Improving an antibody Fv against a Streptomyces serine protease

The target is a serine protease from Streptomyces, or possibly one domain of it: MTRFLVLAAALALTALTAPAQAAQSALPGNWLQISVTKGDDHSSDTRGALLLCNDIPQGHARAAEACEQLRAARGDIRAVPEREGFCTLVYAPVTASARGQWNGRPVQYEQTFGNKCEMAMRTGAVFALED

The starting antibody Fv, numbered sequentially along each chain: VH: QVQLVQSGAEVKKTGSSVKVSCKASGYTFTDYWIHWVRQAPGQALEWMGHFFPKSDTTKYNDKFKGRVTLTVDRSMSTAYMELSSLRSEDTAMYYCKTHRNSFDYWGQGTMVTVSS VL: DIVMTQSPDSLAVSLGERATINCKSSQSLYYSDLGKNLLTWYQQKPGQPPKLLIYWASTRESGVPDRFSGSGSGTDFTLTISSLQAEDVAVYYCQNLLSSPYTFGQGTKVEIK

A model of the two together, with the target as the first chain:
Amino acid sequence: MTRFLVLAAALALTALTAPAQAAQSALPGNWLQISVTKGDDHSSDTRGALLLCNDIPQGHARAAEACEQLRAARGDIRAVPEREGFCTLVYAPVTASARGQWNGRPVQYEQTFGNKCEMAMRTGAVFALED
Amino acid sequence: QVQLVQSGAEVKKTGSSVKVSCKASGYTFTDYWIHWVRQAPGQALEWMGHFFPKSDTTKYNDKFKGRVTLTVDRSMSTAYMELSSLRSEDTAMYYCKTHRNSFDYWGQGTMVTVSS
Amino acid sequence: DIVMTQSPDSLAVSLGERATINCKSSQSLYYSDLGKNLLTWYQQKPGQPPKLLIYWASTRESGVPDRFSGSGSGTDFTLTISSLQAEDVAVYYCQNLLSSPYTFGQGTKVEIK
């Protein structure tokens, strides 16, 4: 089987050299590859997680809350209700990005916010990546 | 040269709405919060809300609960404040201002007078 | 909401003398990520919009005369005009920038004695 996977794995070795994008597109259900990029000129300060909402919520410390918010919004991050909250008026830009699936629909999201507090107001717990 | 130019004075009746414009120039409009602050005659300054044009993020002072709407037109570099269900106590000078840390510039103000 | 309370409400000071305006917030304005107190001071002359004087409690804005200084931390802040000039007659406001709503103090009117 594993050596037949090497001939089908010439395709699978091609799949290994191709990013895991094909495997992500084949995953059923409700999941998002999320990231938060910090800074104005330092795009390399990025934190990411795979948010899994199919069964037990996983991906980050607030995954259960994030999955509930996404479920209520039917996987549309833009439809997550804006939260009440108190934000500091400090410019510290963050870019939230998500790519994945929700109930068979592809999800793609990217938005830059003036700071992490305003990101949390707009997106709830979806991008609550600590540190 | 940074400039915020507001629309002209308005005289309104109670129960109506007003929409004040604020045209920005001399900076990158989408990179700065735009704030709305009002001042009734002889009274203190009162923060109404802000808008971050890059993300369409808004925050309102709950005092105005559902009566204030902030919008922008990015192609025109213009911010708008609409206040509905006007009351006589809404008679005030309305300012737009930008803010990003130390970057702090104000429009000339728009007087809104509300009478029965 | 953070309540900003200024004292006094009005102040009469002789030309060349020191004017001191106090601002107290109901909560600390210290923002640890910057190590700064997020408090601003504004000057407003009649018929004009406010003008920024001091940000981060103690940092003077470009073009503001040296006689204006800000001090304090946490919940207690002071604006000092070391030698009052005629053009300093105005109403002065503090503002919280730590937490929305970004509330102002009620203002302090400074006059020539």
């Amino acid at each position: 089987m594993t050596r037949f996977l090497v001939l089908a794995a010439a395709l699978a070795l091609t799949a290994l050299t191709a990013p895991a994008q094909a495997a992500q597109s084949a995953l059923p259900g409700n999941w998002l590859q999320i990231s938060v990029t910090k800074g104005d000129d330092h795009s390399s300060d990025t934190r990411g997680a795979l948010l899994l909402c199919n069964d037990i919520p996983q991906g980050h410390a607030r995954a259960a809350e994030a999955c509930e918010q996404l479920r209520a919004a039917r996987g549309d991050i833009r439809a997550v209700p804006e939260r009440e909250g108190f934000c500091t008026l400090v410019y510290a830009p963050v870019t939230a990005s998500a790519r994945g699936q929700w109930n068979g629909r592809p999800v793609q999201y990217e938005q830059t916010f003036g700071n992490k507090c305003e990101m949390a107001m707009r997106t709830g717990a979806v991008f609550a990546l600590e540190d | 040269q940074v400039q915020l130019v507001q629309s002209g004075a308005e005289v309104k009746k109670t129960g109506s709405s007003v929409k004040v414009s604020c045209k920005a120039s001399g900076y990158t409009f989408t990179d700065y919060w735009i704030h709305w602050v009002r001042q009734a005659p002889g009274q203190a300054l009162e923060w109404m809300g802000h808008f971050f044009p890059k993300s369409d993020t808004t925050k309102y002072n709950d005092k105005f609960k559902g009566r204030v709407t902030l919008t922008v037109d990015r192609s025109m570099s213009t911010a708008y404040m609409e206040l509905s269900s006007l009351r006589s106590e809404d008679t005030a000078m309305y300012y737009c201002k930008t803010h990003r840390n130390s970057f702090d510039y104000w429009g000339q103000g728009t007087m809104v007078t509300v009478s029965s | 909401d953070i309540v900003m309370t200024q004292s006094p409400d009005s102040l009469a000071v002789s030309l060349g003398e020191r004017a001191t305006i106090n601002c107290k917030s109901s909560q600390s304005l210290y923002y640890s990520d910057l190590g700064k107190n997020l408090l601003t001071w504004y000057q407003q002359k009649p018929g004009q919009p406010p003008k920024l004087l001091i940000y981060w409690a103690s940092t003077r804005e470009s073009g503001v005369p040296d006689r204006f200084s800000g001090s304090g931390s946490g919940t207690d802040f002071t604006l000092t005009i070391s030698s009052l000039q005629a053009e300093d007659v105005a109403v002065y406001y503090c503002q919280n920038l730590l937490s929305s709503p970004y509330t102002f103090g009620q203002g302090t009117k400074v006059e020539i004695k």

All structures and effects on binding are computed estimates, untested by experiment.

The first trial is heavy W33S + heavy N101M. Heavy W33, in CDR-H1, lies against target L89, V90, Y91, G114, N115 and E118, and hydrogen bonds to that glutamate. Heavy N101, in CDR-H3, bonds to the backbone of target Y91. Once the pair is introduced, the predicted interaction weakens greatly, and the starting design remains the incumbent. The variant cannot be placed reliably on the target. Losing the broad tryptophan ring is a plausible cause, although neither substitution is tested alone.

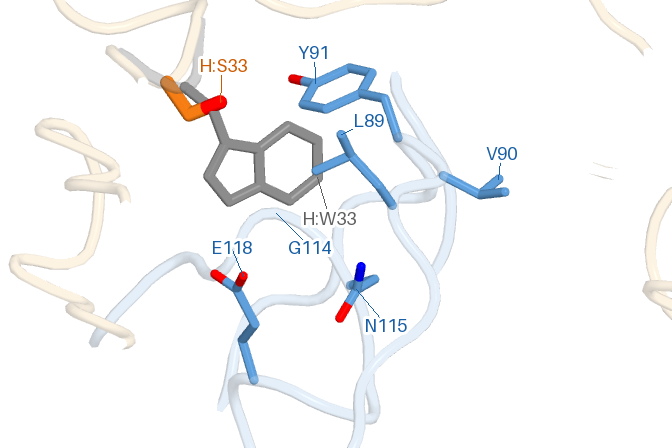
Heavy W33S overlaid on the starting pose near target L89, Y91 and E118, with the old side chain gray, the new one orange and target residues blue. Only one of the repeated predictions is pictured each time, with dashes for its possible hydrogen bonds; some don't hold up in repeat predictions, and the text doesn't count them.

Next comes light Y31D + light L34Y, in CDR-L1, where the old tyrosine touches target T88 and V90 and the leucine touches V90. The variant's predicted grip tightens, and it becomes the incumbent. Light D31 hydrogen bonds to target T88, light Y34 spans target V90 and A92, and light D33 gains a salt bridge to target K116. A polar partner for the threonine and wider cover of the nonpolar patch may both help.

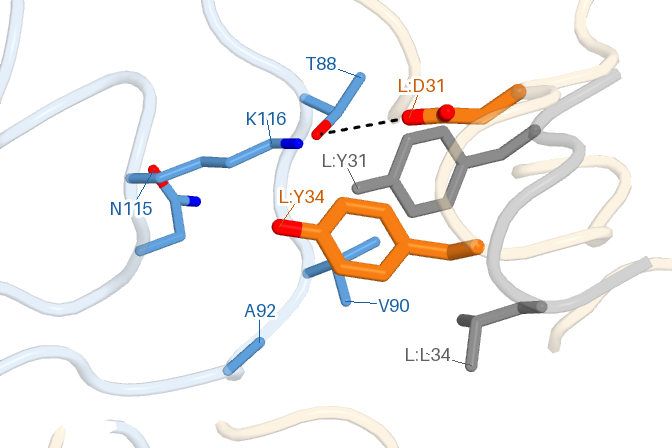
Light Y31D + light L34Y with target T88, V90, A92 and K116.

The third trial alters the binder by heavy D56S + light Y102W. Heavy D56, in CDR-H2, only grazes target R122, while light Y102, in CDR-L3, bonds to the backbone of target C87 and rests on L89. The modeled grip is loosened severely, and the pair is dropped. The serine still grazes target R122. The tryptophan contacts target T88 and L89 but loses the backbone bond, which suggests that the tyrosine hydroxyl matters.

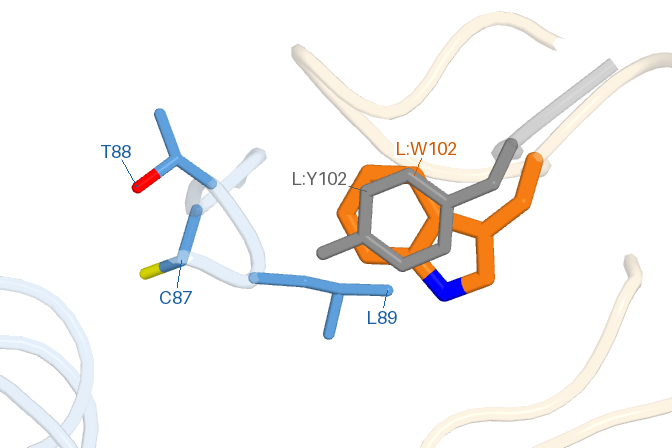
Light Y102W with target C87, T88 and L89.

Light L38V shortens a CDR-L1 side chain that sits against target T88 and V90. With this substitution, the complex is expected to be about as stable as before, so the incumbent stays. Valine keeps only the contact with target V90, and heavy F52 slips off target Y91. Neither lost contact appears essential.

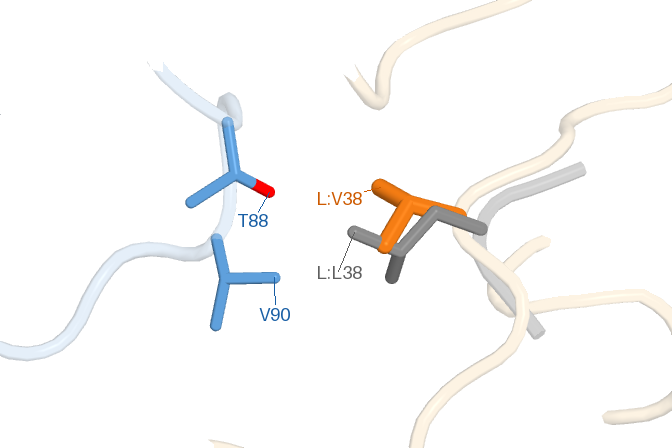
Light L38V with target T88 and V90.

Heavy T57S removes a methyl group from a CDR-H2 residue that brushes target E82, F113, E118 and R122. It leaves an about equally good predicted binder and is not kept. Heavy S57 and S55 both gain hydrogen bonds to target E118. Such bonds may do little more than replace bonds to water.

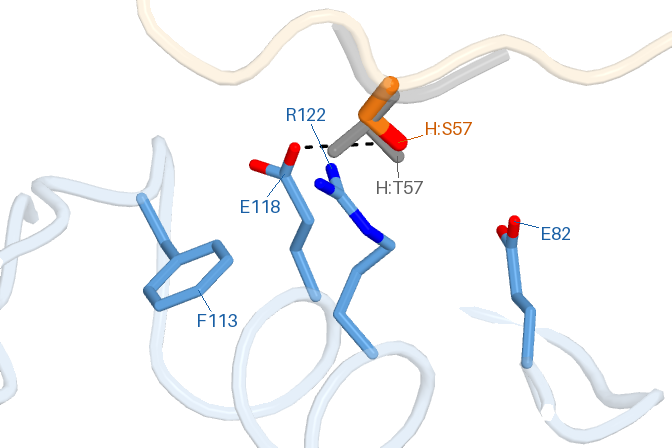
Heavy T57S with target E82, F113, E118 and R122.

The sixth trial is heavy D31I + heavy S55L. Heavy D31, in CDR-H1, hardly reaches target Y91. Heavy S55, in CDR-H2, fits against target Q111 and F113, and its backbone bonds to target R122. Once these substitutions are made, the computed interaction weakens sharply, and the incumbent stands. No dependable bound structure emerges. Leucine may crowd the serine's site, but the isoleucine could also be responsible.

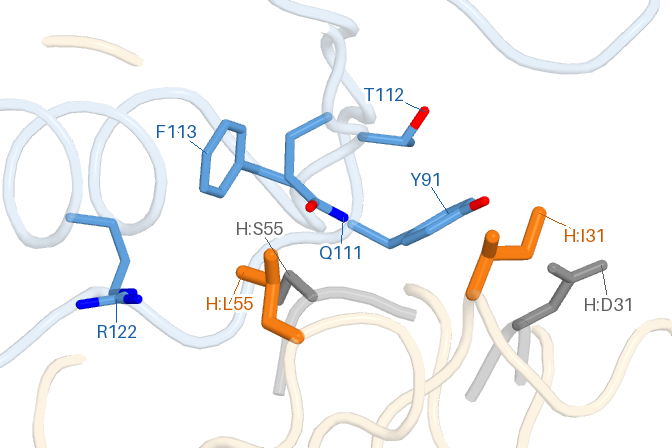
Heavy D31I + heavy S55L with target Y91, Q111, F113 and R122.

Heavy S55D + light S100N changes that same serine along with one in CDR-L3 that skims target G85, F86 and C87. The predicted grip neither tightens nor loosens appreciably, and neither substitution is retained. Heavy D55 keeps target F113 and the bond to R122, but leaves Q111. Light N100 bonds to the backbones of target G85 and C87 and touches F86, while heavy K59 forms a salt bridge with target E118. Losses may offset these gains, since heavy F52 parts from target F113 and light D31 no longer packs against target T88.

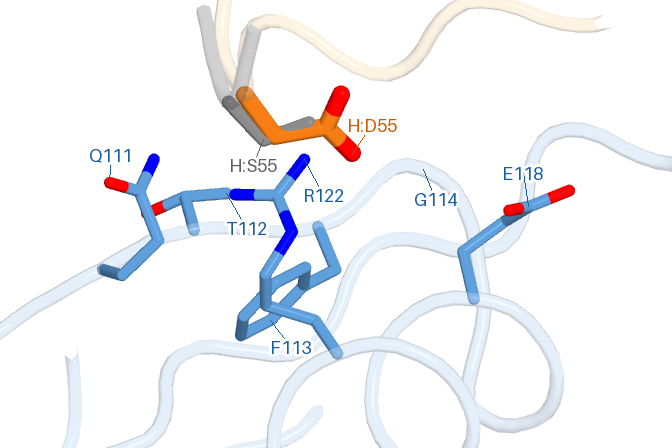
Heavy S55D with target Q111, F113, E118 and R122.

The binder is next altered by heavy K54N, at a CDR-H2 lysine that leans on target T112 and bonds through its backbone to target Q111. The modeled grip stays much as it was, and the incumbent is unchanged. Asparagine keeps the packing but loses the bond, so neither that bond nor the positive charge seems important.

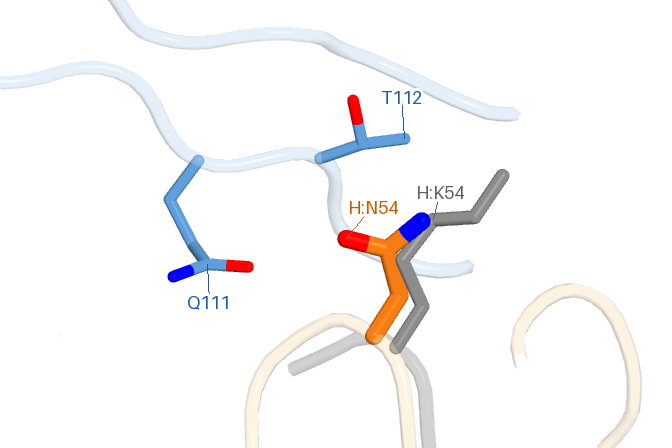
Heavy K54N with target Q111 and T112.

Heavy R100Y replaces a CDR-H3 arginine lying against target Y91. Assuming the binder acquires it, the complex is predicted to be less stable, so the arginine stays. The tyrosine still meets target Y91, and heavy D31 and Y32 join it there. However, light D33 loses its salt bridge to target K116, and light D31 its packing on target T88. The rigid ring may shift how the Fv sits, though the contacts give no clear cause.

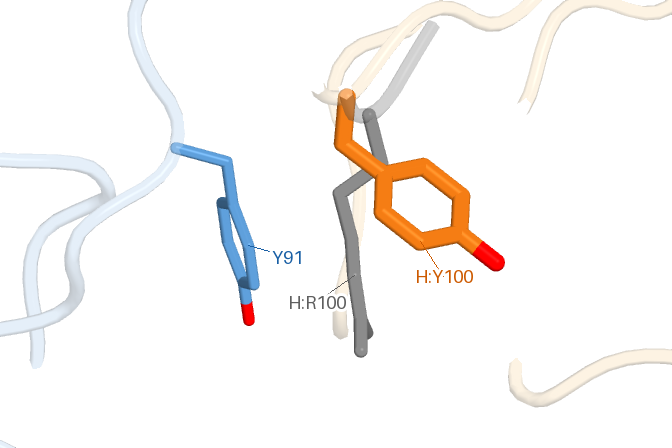
Heavy R100Y with target Y91.

Heavy N101D puts a charge on the neighboring residue, which in the incumbent touches target Y91 and bonds to its backbone. The substitution leaves a stronger predicted binder, the new incumbent. The aspartate has no consistent target contact. Heavy W33 gains contact with target N115, but heavy H99 leaves target L89, and the same two light-chain contacts disappear as in the previous trial. These changes do not explain the improvement.

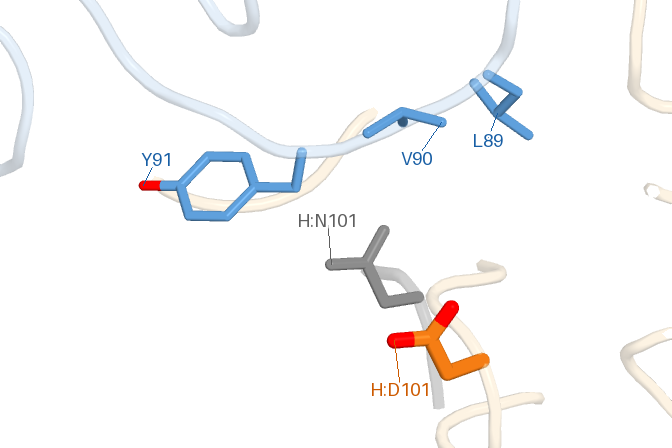
Heavy N101D with target L89, V90 and Y91.

The eleventh trial is heavy D56S + light Y34W. The backbone of heavy D56 now bonds to target R122, and light Y34 rests on target V90. Once both are introduced, the predicted interaction persists essentially unaltered, and the incumbent holds. The serine loses its bond, but heavy T57 gains one to target R122, and the tryptophan covers target V90 and A92. That heavy D56S is tolerated here points to light Y102W as the likelier problem in the third trial.

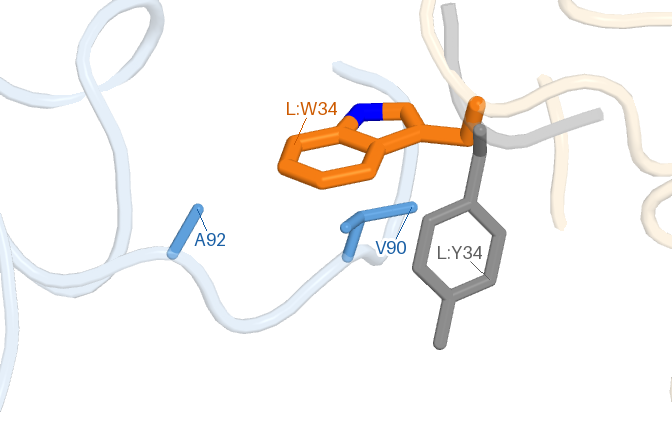
Light Y34W with target V90 and A92.

Heavy D56N + heavy R100K changes the aspartate beside target R122 and the arginine on target Y91. This variant's computed grip loosens greatly, and it is discarded. Lysine still touches target Y91, but asparagine has no lasting contact, and light L98 loses a bond to target T88, although other contacts form. The cause is unclear, but chemically similar replacements are evidently not always harmless.

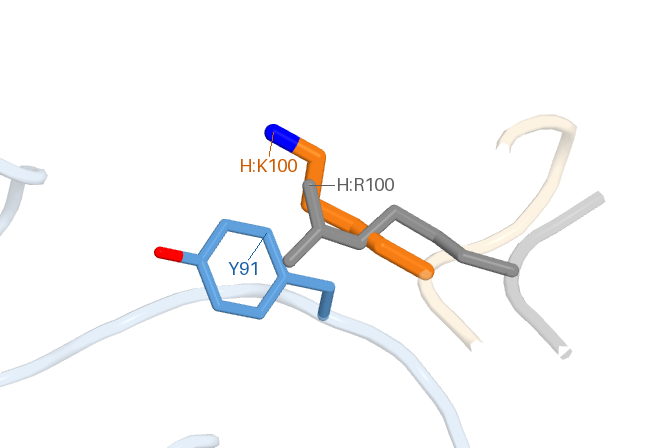
Heavy R100K with target Y91.

Heavy S55T + light D31E adds one carbon to each side chain. The serine sits against target Q111 and F113, while the aspartate now only grazes target T88 and V90. The predicted grip is loosened by a large margin, so the incumbent remains. Threonine preserves the serine's contacts and glutamate packs against target T88, but heavy W33, F52 and T57 lose target N115, Y91 and F113, respectively. Extra bulk at either site may displace the heavy-chain loops.

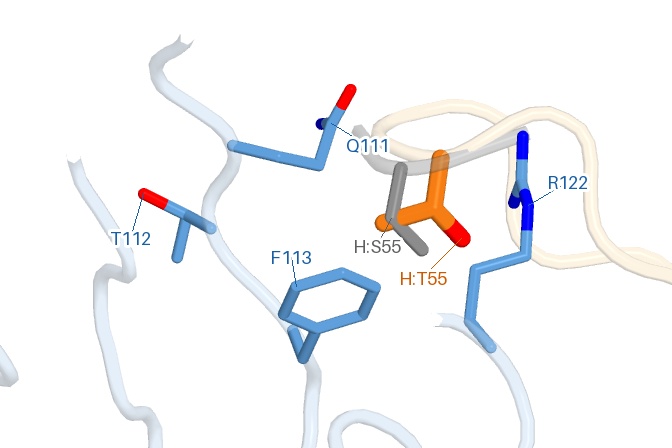
Heavy S55T with target Q111, F113 and R122.

Heavy H35L + heavy R100G replaces a CDR-H1 histidine touching target L89 and removes the arginine side chain from target Y91. With both, the complex is expected to be more stable, and the variant becomes the incumbent. Heavy L35 meets target L89, while the glycine scarcely reaches target Y91, now engaged by heavy Y32 and the backbone of heavy D31. Heavy W33 regains its bond to target E118, though heavy F52 and T57 lose some packing. Leucine may better suit its nonpolar partner, and glycine may make room for CDR-H1, but their contributions cannot be separated.

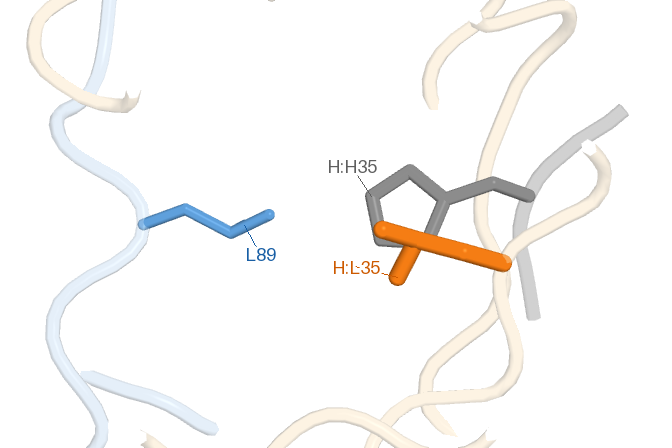
Heavy H35L with target L89.

The best design carries heavy H35L + R100G + N101D and light Y31D + L34Y, and is predicted to bind far better than the start: VH: QVQLVQSGAEVKKTGSSVKVSCKASGYTFTDYWILWVRQAPGQALEWMGHFFPKSDTTKYNDKFKGRVTLTVDRSMSTAYMELSSLRSEDTAMYYCKTHGDSFDYWGQGTMVTVSS VL: DIVMTQSPDSLAVSLGERATINCKSSQSLYDSDYGKNLLTWYQQKPGQPPKLLIYWASTRESGVPDRFSGSGSGTDFTLTISSLQAEDVAVYYCQNLLSSPYTFGQGTKVEIK

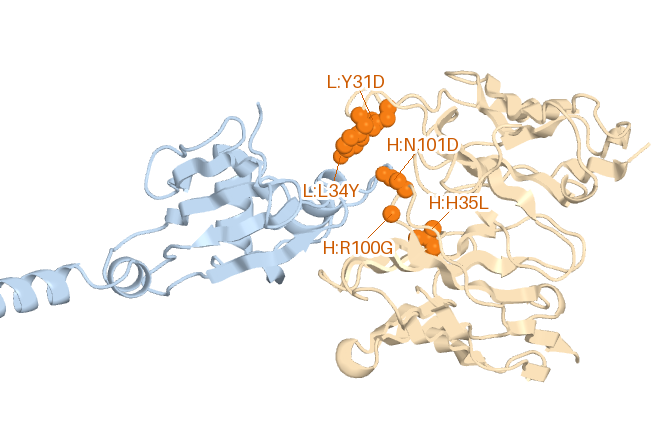
The final complex, with the target pale blue, the binder pale orange and the substituted side chains as orange spheres.

The predictions favor a binder that surrounds the target loop from C87 to Y91. Target L89 is enclosed by heavy W33, L35, H50 and H99 and light L97 and Y102, while light L97 and L98 pair with the loop backbone to backbone. Heavy W33 and H50 also hydrogen bond to target E118, and heavy F52 and S55 cover the strand around target F113.

The favored side chains, mostly inferred from paired substitutions, are tryptophan at heavy 33, nonpolar leucine at heavy 35 together with glycine at heavy 100, a hydroxyl-bearing tyrosine at light 102, a short acid at light 31 and an aromatic ring at light 34. Aspartate at heavy 101 is favored in its own right, and heavy 54, heavy 57 and light 38 tolerate smaller residues. The predictions argue against tyrosine at heavy 100 and, less certainly, against shrinking heavy 33, placing leucine or threonine at heavy 55, or giving up the hydroxyl at light 102. They also disfavor the pair heavy D56N + heavy R100K.